Interviewer: The target is a RimJ/RimL family protein N-acetyltransferase from Actinomycetes.

Target sequence: MIELRDFLPSDVPDLVSWIDGPGSLILWSGPSAFRWPLDDAQLLSSLDTERRRRRSWTAVETNAPDTPLGHISLAREPHASTGRLGRVLVSPQARGRGLGELLVTSVQQLAFNELHLHRLSLGVFAHNERALHLYERLGFVREGTLREVCWVEGVWWSTVEMGLLDHEWRAARRH

Starting binder: DIDLALQALLIFAAIYRHFKKNGSKLTEEEREKFVEAFKSLSDEDFEKFKKYALKYMPEKNKKALKELLKEAEEERR

Predicted starting complex, target first:
């Protein structure tokens, strides 16, 4: 049984260990949040600076709450009833179990049923076809492409912006 | 509830990484390095560290953690 619990400082060493290069860091958190090489100090410091606007969760087995399997965050927009979903990552040892979908669907339920947000948004790099297909299956709609916004290891990367509205999410669940 | 200074969190992370990599084993040199690191904490921060670490360290490592904390407490006097 997999559940989400609050992301804790004790999860930081595991999360750092899942990120194995500068490209992987940018895929996970974007180009601006952290610097390569990633370390515990950067993540631990970010918990304090982001605490007002970002919640994060750790996926665990119910009977093993001290073994992190995955990570996800939700940042709140203060004036728009909008949340930005991001930093989705699954432990290399736990991949292939559908945890990416479980992380996203769990936060969708929290966002719309508990936080009463009007909208969820996210960005995904355009070459990340697996994530794009996952988000489309989960009801997210493509809203635009920011062309060549990120220089990564000699290549310009583009991002696809996606959104999901509360009434769209609720309509899909009625069937 | 996280009311723990950044320096204490960094010590926790270092011990956690050590136990994950090496199991509960500590050489004398490693033990001395961690005990010395605890001296950077105020008495209040050390007490908060003990509560946090005993709550969140994996069960399999808690015996070794308790032994380390006992030595650190003795060396702070």
């Amino acid at each position: 049984m997999i559940e989400l619990r609050d992301f804790l400082p004790s999860d930081v060493p595991d999360l750092v260990s899942w990120i194995d290069g500068p490209g992987s860091l940018i895929l996970w958190s974007g180009p601006s949040a952290f610097r390569w090489p990633l370390d515990d100090a950067q993540l631990l410091s970010s918990l304090d600076t982001e605490r007002r606007r970002r919640r994060s969760w750790t996926a665990v087995e119910t009977n093993a709450p001290d073994t992190p399997l995955g990570h996800i965050s939700l940042a709140r927009e203060p004036h728009a009833s909008t949340g930005r979903l991001g930093r989705v990552l699954v432990s290399p040892q736990a991949r292939g179990r559908g945890l990416g979908e479980l992380l996203v669907t769990s936060v969708q339920q929290l966002a719309f049923n508990e936080l009463h947000l009007h909208r969820l948004s996210l960005g995904v790099f355009a070459h990340n076809e697996r994530a794009l297909h996952l988000y489309e299956r989960l009801g997210f709609v493509r809203e635009g492409t920011l062309r060549e916004v990120c220089w990564v290891e000699g290549v310009w990367w583009s991002t696809v912006e996606m959104g999901l509205l509360d009434h769209e999410w609720r309509a899909a669940r009625r069937h | 509830d996280i009311d723990l200074a950044l320096q204490a969190l960094l010590i926790f992370a270092a011990i956690y990484r050590h136990f994950k990599k090496n199991g509960s084993k500590l050489t004398e040199e490693e033990r001395e390095k961690f005990v010395e690191a605890f001296k950077s904490l105020s008495d209040e921060d050390f007490e908060k560290f003990k509560k946090y670490a005993l709550k969140y360290m994996p069960e399999k490592n808690k015996k070794a953690l308790k032994e380390l904390l006992k030595e650190a407490e003795e060396e702070r006097r």

Designer: Every structure and binding outcome here is a computer prediction, not a measurement.

Interviewer: The binder's A13 touches target D40, while its R17 rests on P13 and forms a salt bridge with D40. How do A13→H and R17→F compare with the start?

Designer: They probably underperform it by far, and no reliable pose emerges. Crowding at 13 or losing the charge pair could be responsible.

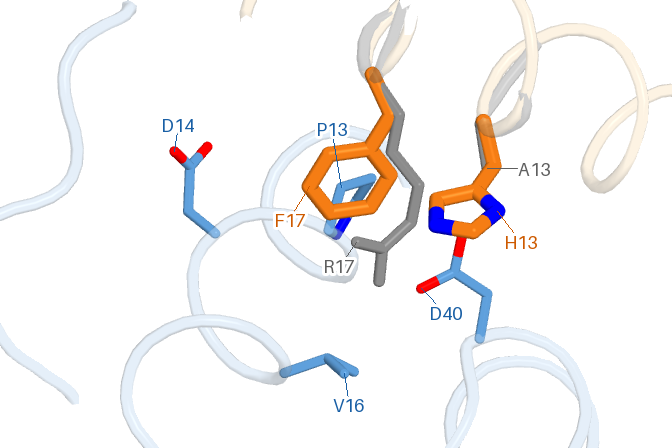
R17→F and A13→H overlaid on the earlier pose near P13 and D40, with old side chains gray, new ones orange and target residues blue. The close-ups each come from a single predicted structure, whose polar contacts are dashed; the description keeps to bonds found in a majority of the models.

Interviewer: Binder Y16 contacts target P13 and hydrogen-bonds to D14; P58 touches target D66. Are Y16→W and P58→E expected to increase affinity?

Designer: No, a large decrease is expected, with no dependable pose. Tryptophan lacks tyrosine's hydroxyl, and glutamate may repel D66.

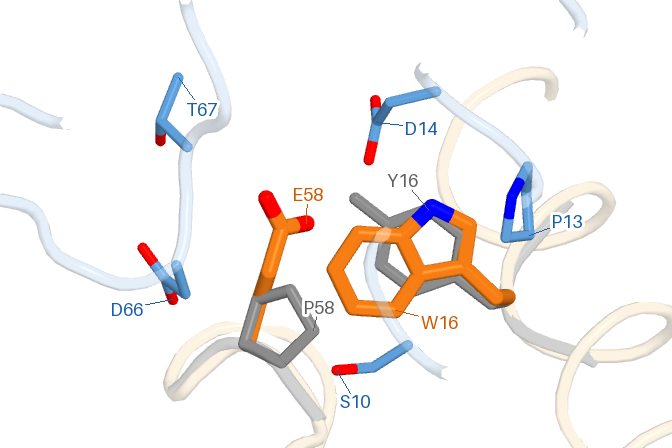
Y16→W and P58→E overlaid on the earlier pose near target P13, D14 and D66.

Interviewer: Binder I2 touches target P9, and A13 touches D40. Does the I2→A, A13→Y variant hold on more tightly?

Designer: Seemingly not; its predicted grip loosens greatly and its placement is uncertain. Tyrosine may not fit where alanine sits.

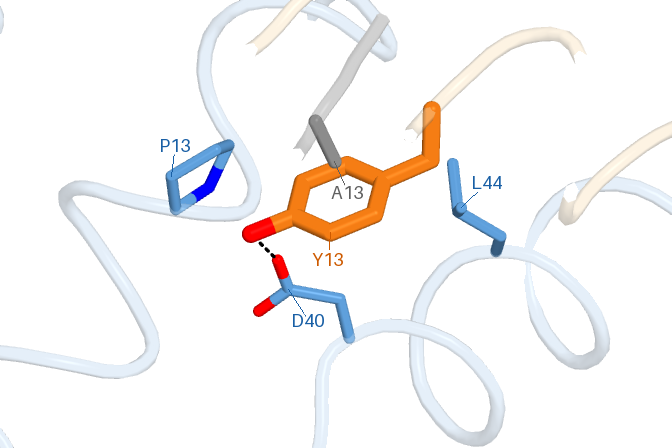
A13→Y beside target P13, D40 and L44.

Interviewer: Binder L9 lies against target P9 and L44, L10 against A41 and L44, and R17 pairs with D40. Are L9→Y, L10→Y and R17→Y an upgrade?

Designer: No, a large predicted downgrade, without a trustworthy pose. The rings may overcrowd the hydrophobic patch, and the salt bridge cannot form.

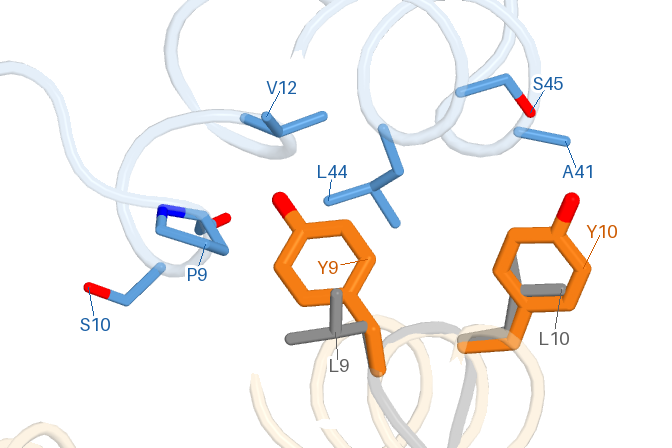
L9→Y and L10→Y overlaid on the earlier pose near target P9, A41 and L44.

Interviewer: Binder Y16 meets target P13 and D14, while M57 has no lasting contact. How do Y16→K and M57→I compare?

Designer: They probably outperform the start, and become the incumbent. K16 keeps the P13 contact, forms a salt bridge with D14 and hydrogen-bonds to the S10 backbone; I57 grazes D66. Binder A13 also reaches P13, while I2 leaves P9. Charge pairing plausibly helps, though neither replacement is tested alone.

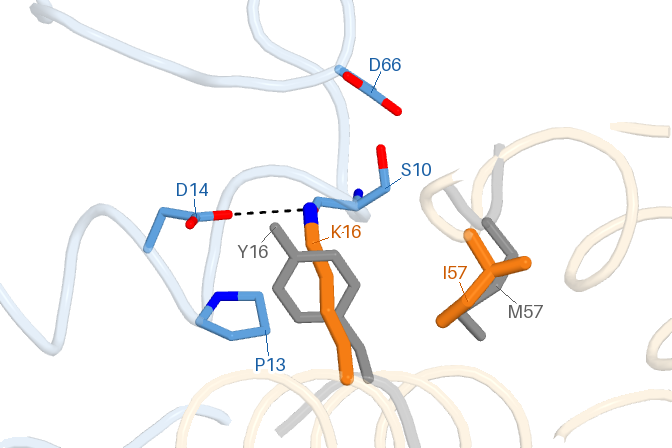
Y16→K and M57→I beside target S10, P13, D14 and D66.

Interviewer: Binder L10 now touches target D40, A41 and L44, and R17 still pairs with D40. Should L10→H and R17→K increase affinity?

Designer: No, a large decrease is expected, and the pose is unresolved. The charge survives, but lysine may lack arginine's reach, or polar histidine may suit the leucine's site poorly.

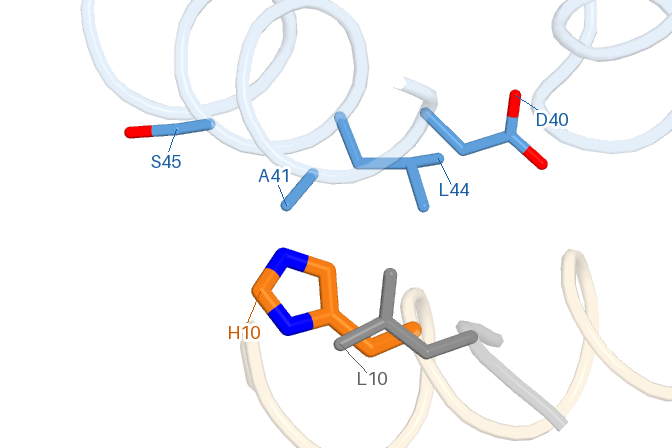
L10→H beside target D40, A41 and L44.

Interviewer: Binder L9 covers target P9 and L44; R17 meets P13 and D40. Does L9→S with R17→L hold more tightly?

Designer: Seemingly not; the modelled grip is far looser, with no settled pose. Serine offers little hydrophobic surface, and leucine cannot pair with an aspartate.

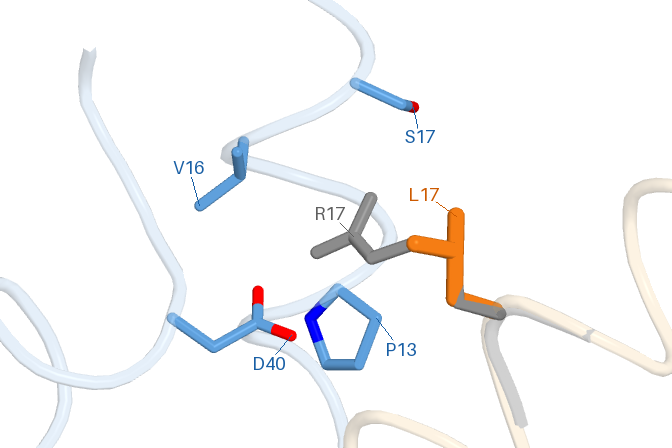
R17→L overlaid on the earlier pose near target P13 and D40.

Interviewer: Binder L9 and L10 share target L44, and R17 bridges to D40. Are L9→V, L10→Y and R17→Y an upgrade?

Designer: No, a steep predicted downgrade, again without a credible pose. Valine instead of tyrosine at 9 brings no rescue, so the other replacements are suspects, though L9 may matter too.

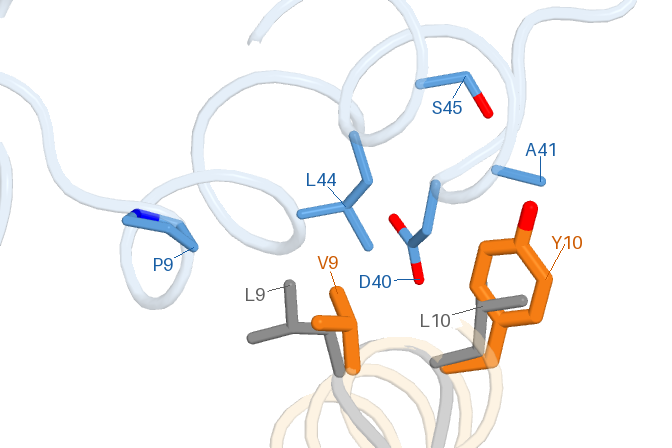
L10→Y and L9→V overlaid on the earlier pose near target P9, A41 and L44.

Interviewer: Binder D1 has no stable contact, K20 forms a salt bridge with target D14, and Y56 touches L8 and S10. Evaluate D1→M, K20→I and Y56→H.

Designer: This variant probably outperforms the incumbent, and replaces it. I20 lies against P13 and D14, H56 keeps only S10, and M1 stays free. Binder K16 gains a hydrogen bond to the D66 backbone. With K16 already pairing with D14, nonpolar contact may be more useful at 20 than another charge.

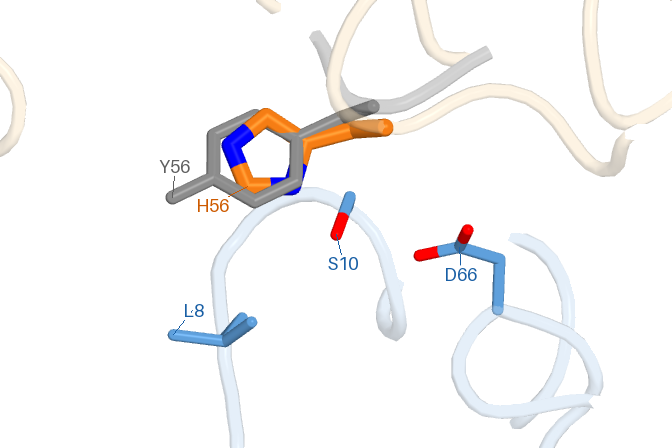
Y56→H beside target L8, S10 and D66.

Interviewer: Binder M1 is free, I20 meets target P13 and D14, and I57 grazes D66. Are M1→E, I20→K and I57→M expected to increase affinity?

Designer: No, a decrease is expected. K20 regains the D14 salt bridge but gives up P13, and K16 loses its D66 bond. E1 is free and M57 still grazes D66. That fits a preference for isoleucine at 20, without isolating it.

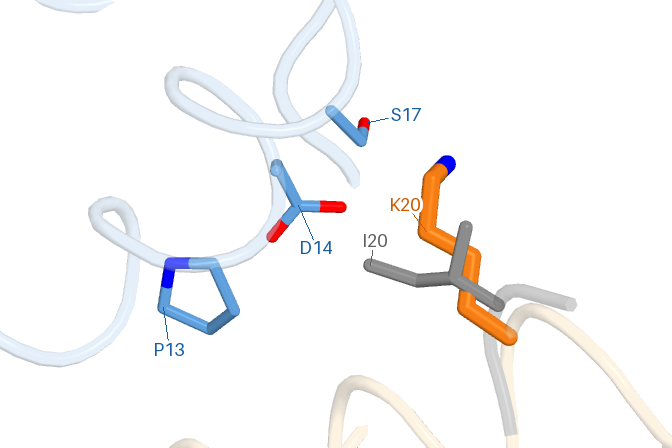
I20→K beside target P13, D14 and S17.

Interviewer: Binder M1 is free, F12 touches target S10, and R17 pairs with D40. Do M1→Q, F12→W and R17→S tighten the hold?

Designer: Seemingly not; it is predicted to loosen greatly. Q1 is free, W12 adds a hydrogen bond to D66, and S17 touches P13 and hydrogen-bonds to D40. But the salt bridge goes, binder L6 and L9 leave target L44, and L10 leaves D40. The new bonds apparently cannot compensate.

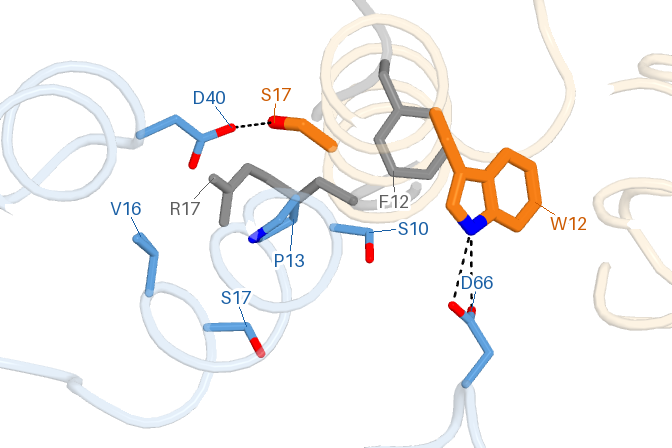
R17→S and F12→W beside target S10, P13, D40 and D66.

Interviewer: Binder F12 and Y52 touch target S10, Y52 also hydrogen-bonding to its backbone, and P58 touches D66. Are F12→G, Y52→F and P58→D an upgrade?

Designer: No, a predicted downgrade. G12 loses contact, F52 touches P9 and S10 without the hydrogen bond, and D58 only brushes D66 and T67. Binder L10, A13 and K16 also shed contacts. A looser fit around S10 may contribute, as may glycine's tendency to weaken helices.

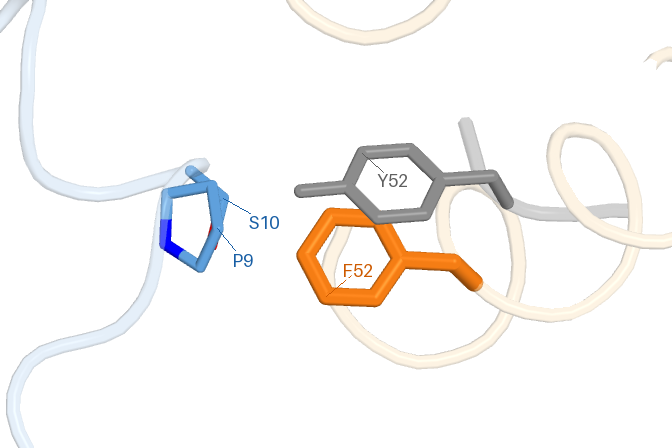
Y52→F beside target P9 and S10.

Interviewer: Neither binder I2 nor E32 has a lasting target contact now. How do I2→F and E32→R compare?

Designer: They probably outperform the incumbent, and are carried forward. Neither new residue touches the target steadily, so contacts don't explain the gain.

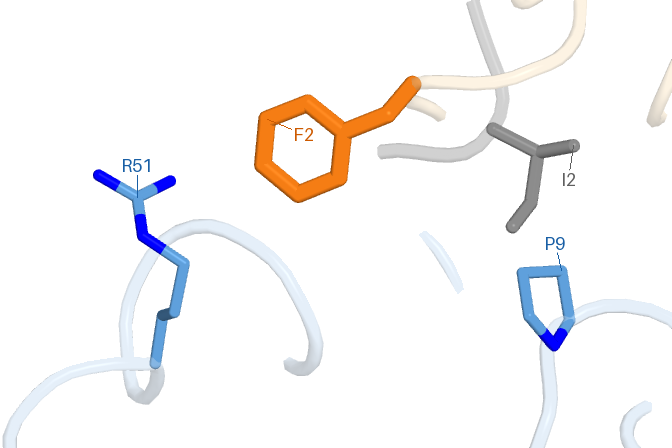
I2→F with target P9 and R51.

Interviewer: Binder I20 sits against target P13 and D14, and H56 against S10. Should I20→V and H56→Y increase affinity?

Designer: No, a large decrease is expected. V20 leaves P13 and only skims D14, while Y56 adds L8. Amid other shifts, binder L9 leaves P9 and K16 loses its D66 bond. Valine may be too short to cover P13.

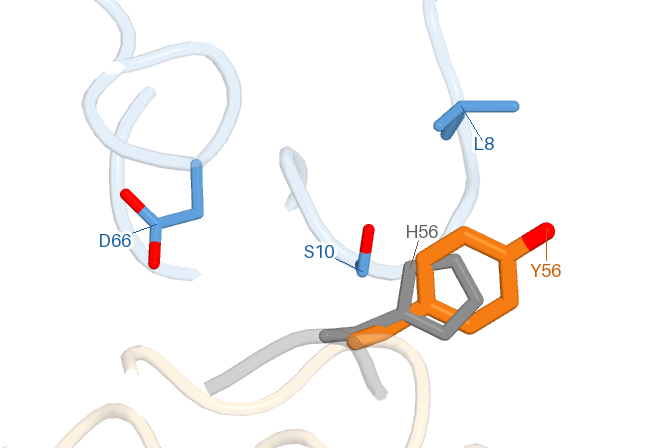
H56→Y beside target L8, S10 and D66.

Interviewer: Binder F2 is free, and F12 touches target S10. Does the F2→Y, F12→I variant hold more tightly?

Designer: Seemingly not; its computed grip is much weaker. Y2 reaches P9 and I12 keeps S10. Despite further new contacts, binder L6 leaves L44, L10 leaves D40 and K16 loses D66. The main helix may sit less well.

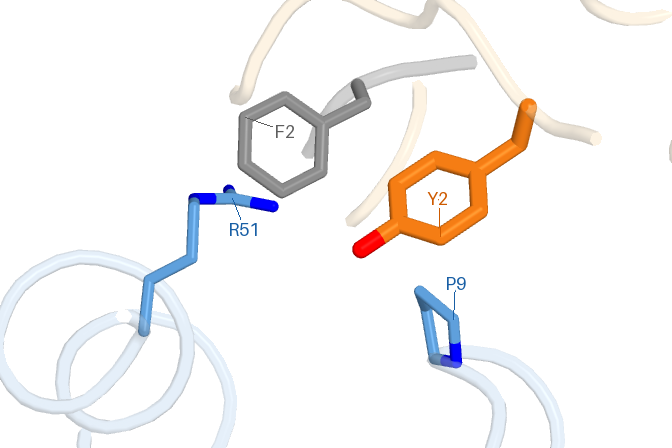
F2→Y with target P9 and R51, the old binder overlaid on the new pose.

Interviewer: Binder H56 touches target S10, and I57 grazes D66. Are H56→Y and I57→M an upgrade?

Designer: No, a predicted sideways move, so the incumbent stays. Both contacts persist, and a hydrogen bond from binder E59's backbone to D66 replaces K16's. Tyrosine seems tolerable at 56, which points toward I20→V as the earlier problem.

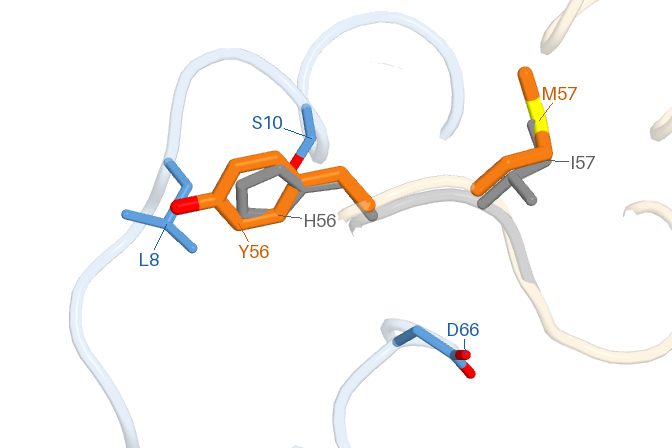
H56→Y and I57→M beside target L8, S10 and D66.

Interviewer: Binder A13 contacts target P13 and D40, and I20 contacts P13 and D14. Evaluate A13→Y with I20→R.

Designer: It probably underperforms by a wide margin, and has no reliable pose. Bulk at 13 is again a suspect, though isoleucine is lost too.

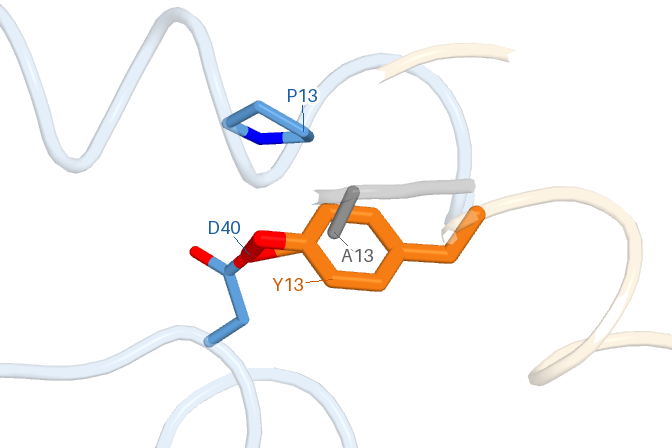
A13→Y beside target P13 and D40.

Interviewer: Binder F2 is free, and A13 sits between target P13 and D40. Are F2→V and A13→V expected to increase affinity?

Designer: No, a large decrease is expected. V2 is free, V13 keeps both contacts and R17 gains P13, but binder L6 leaves L44 and L10 leaves D40 and A41. Even valine may wedge the helix away, although position 2 also changes.

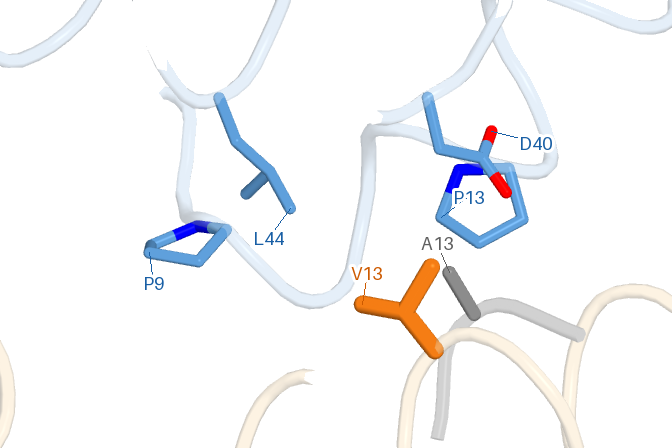
A13→V beside target P9, P13, D40 and L44.

Interviewer: Which design is best overall?

Designer: The one carrying D1→M, I2→F, Y16→K, K20→I, E32→R, Y56→H and M57→I. It is predicted to bind far better than the start, with a confidently modelled interface in which M1 also touches target D48.

Final binder: MFDLALQALLIFAAIKRHFIKNGSKLTEEERRKFVEAFKSLSDEDFEKFKKYALKHIPEKNKKALKELLKEAEEERR

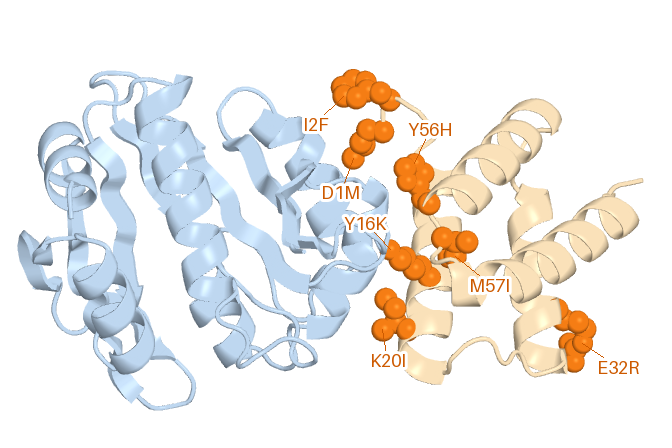
The final complex, with the target pale blue, the binder pale orange and side chains that differ from the start as orange spheres.

Interviewer: What does this target want from a binder?

Designer: The predictions favor a close-fitting first helix with hydrophobic and positive side chains. Binder L6, L9 and L10 cover target L44 and nearby P9 and A41, and small A13 fits between P13 and D40. R17 pairs with target D40, K16 with D14, and I20 covers P13. Around target S10, they favor binder F12, Y52 with its hydrogen-bonding hydroxyl, and histidine or tyrosine at 56, with P58 against target D66.

They disfavor enlarging binder position 13, replacing R17, shortening or charging 20, and putting aromatic or polar residues at 9 and 10. Since replacements always come in groups, each preference is an inference.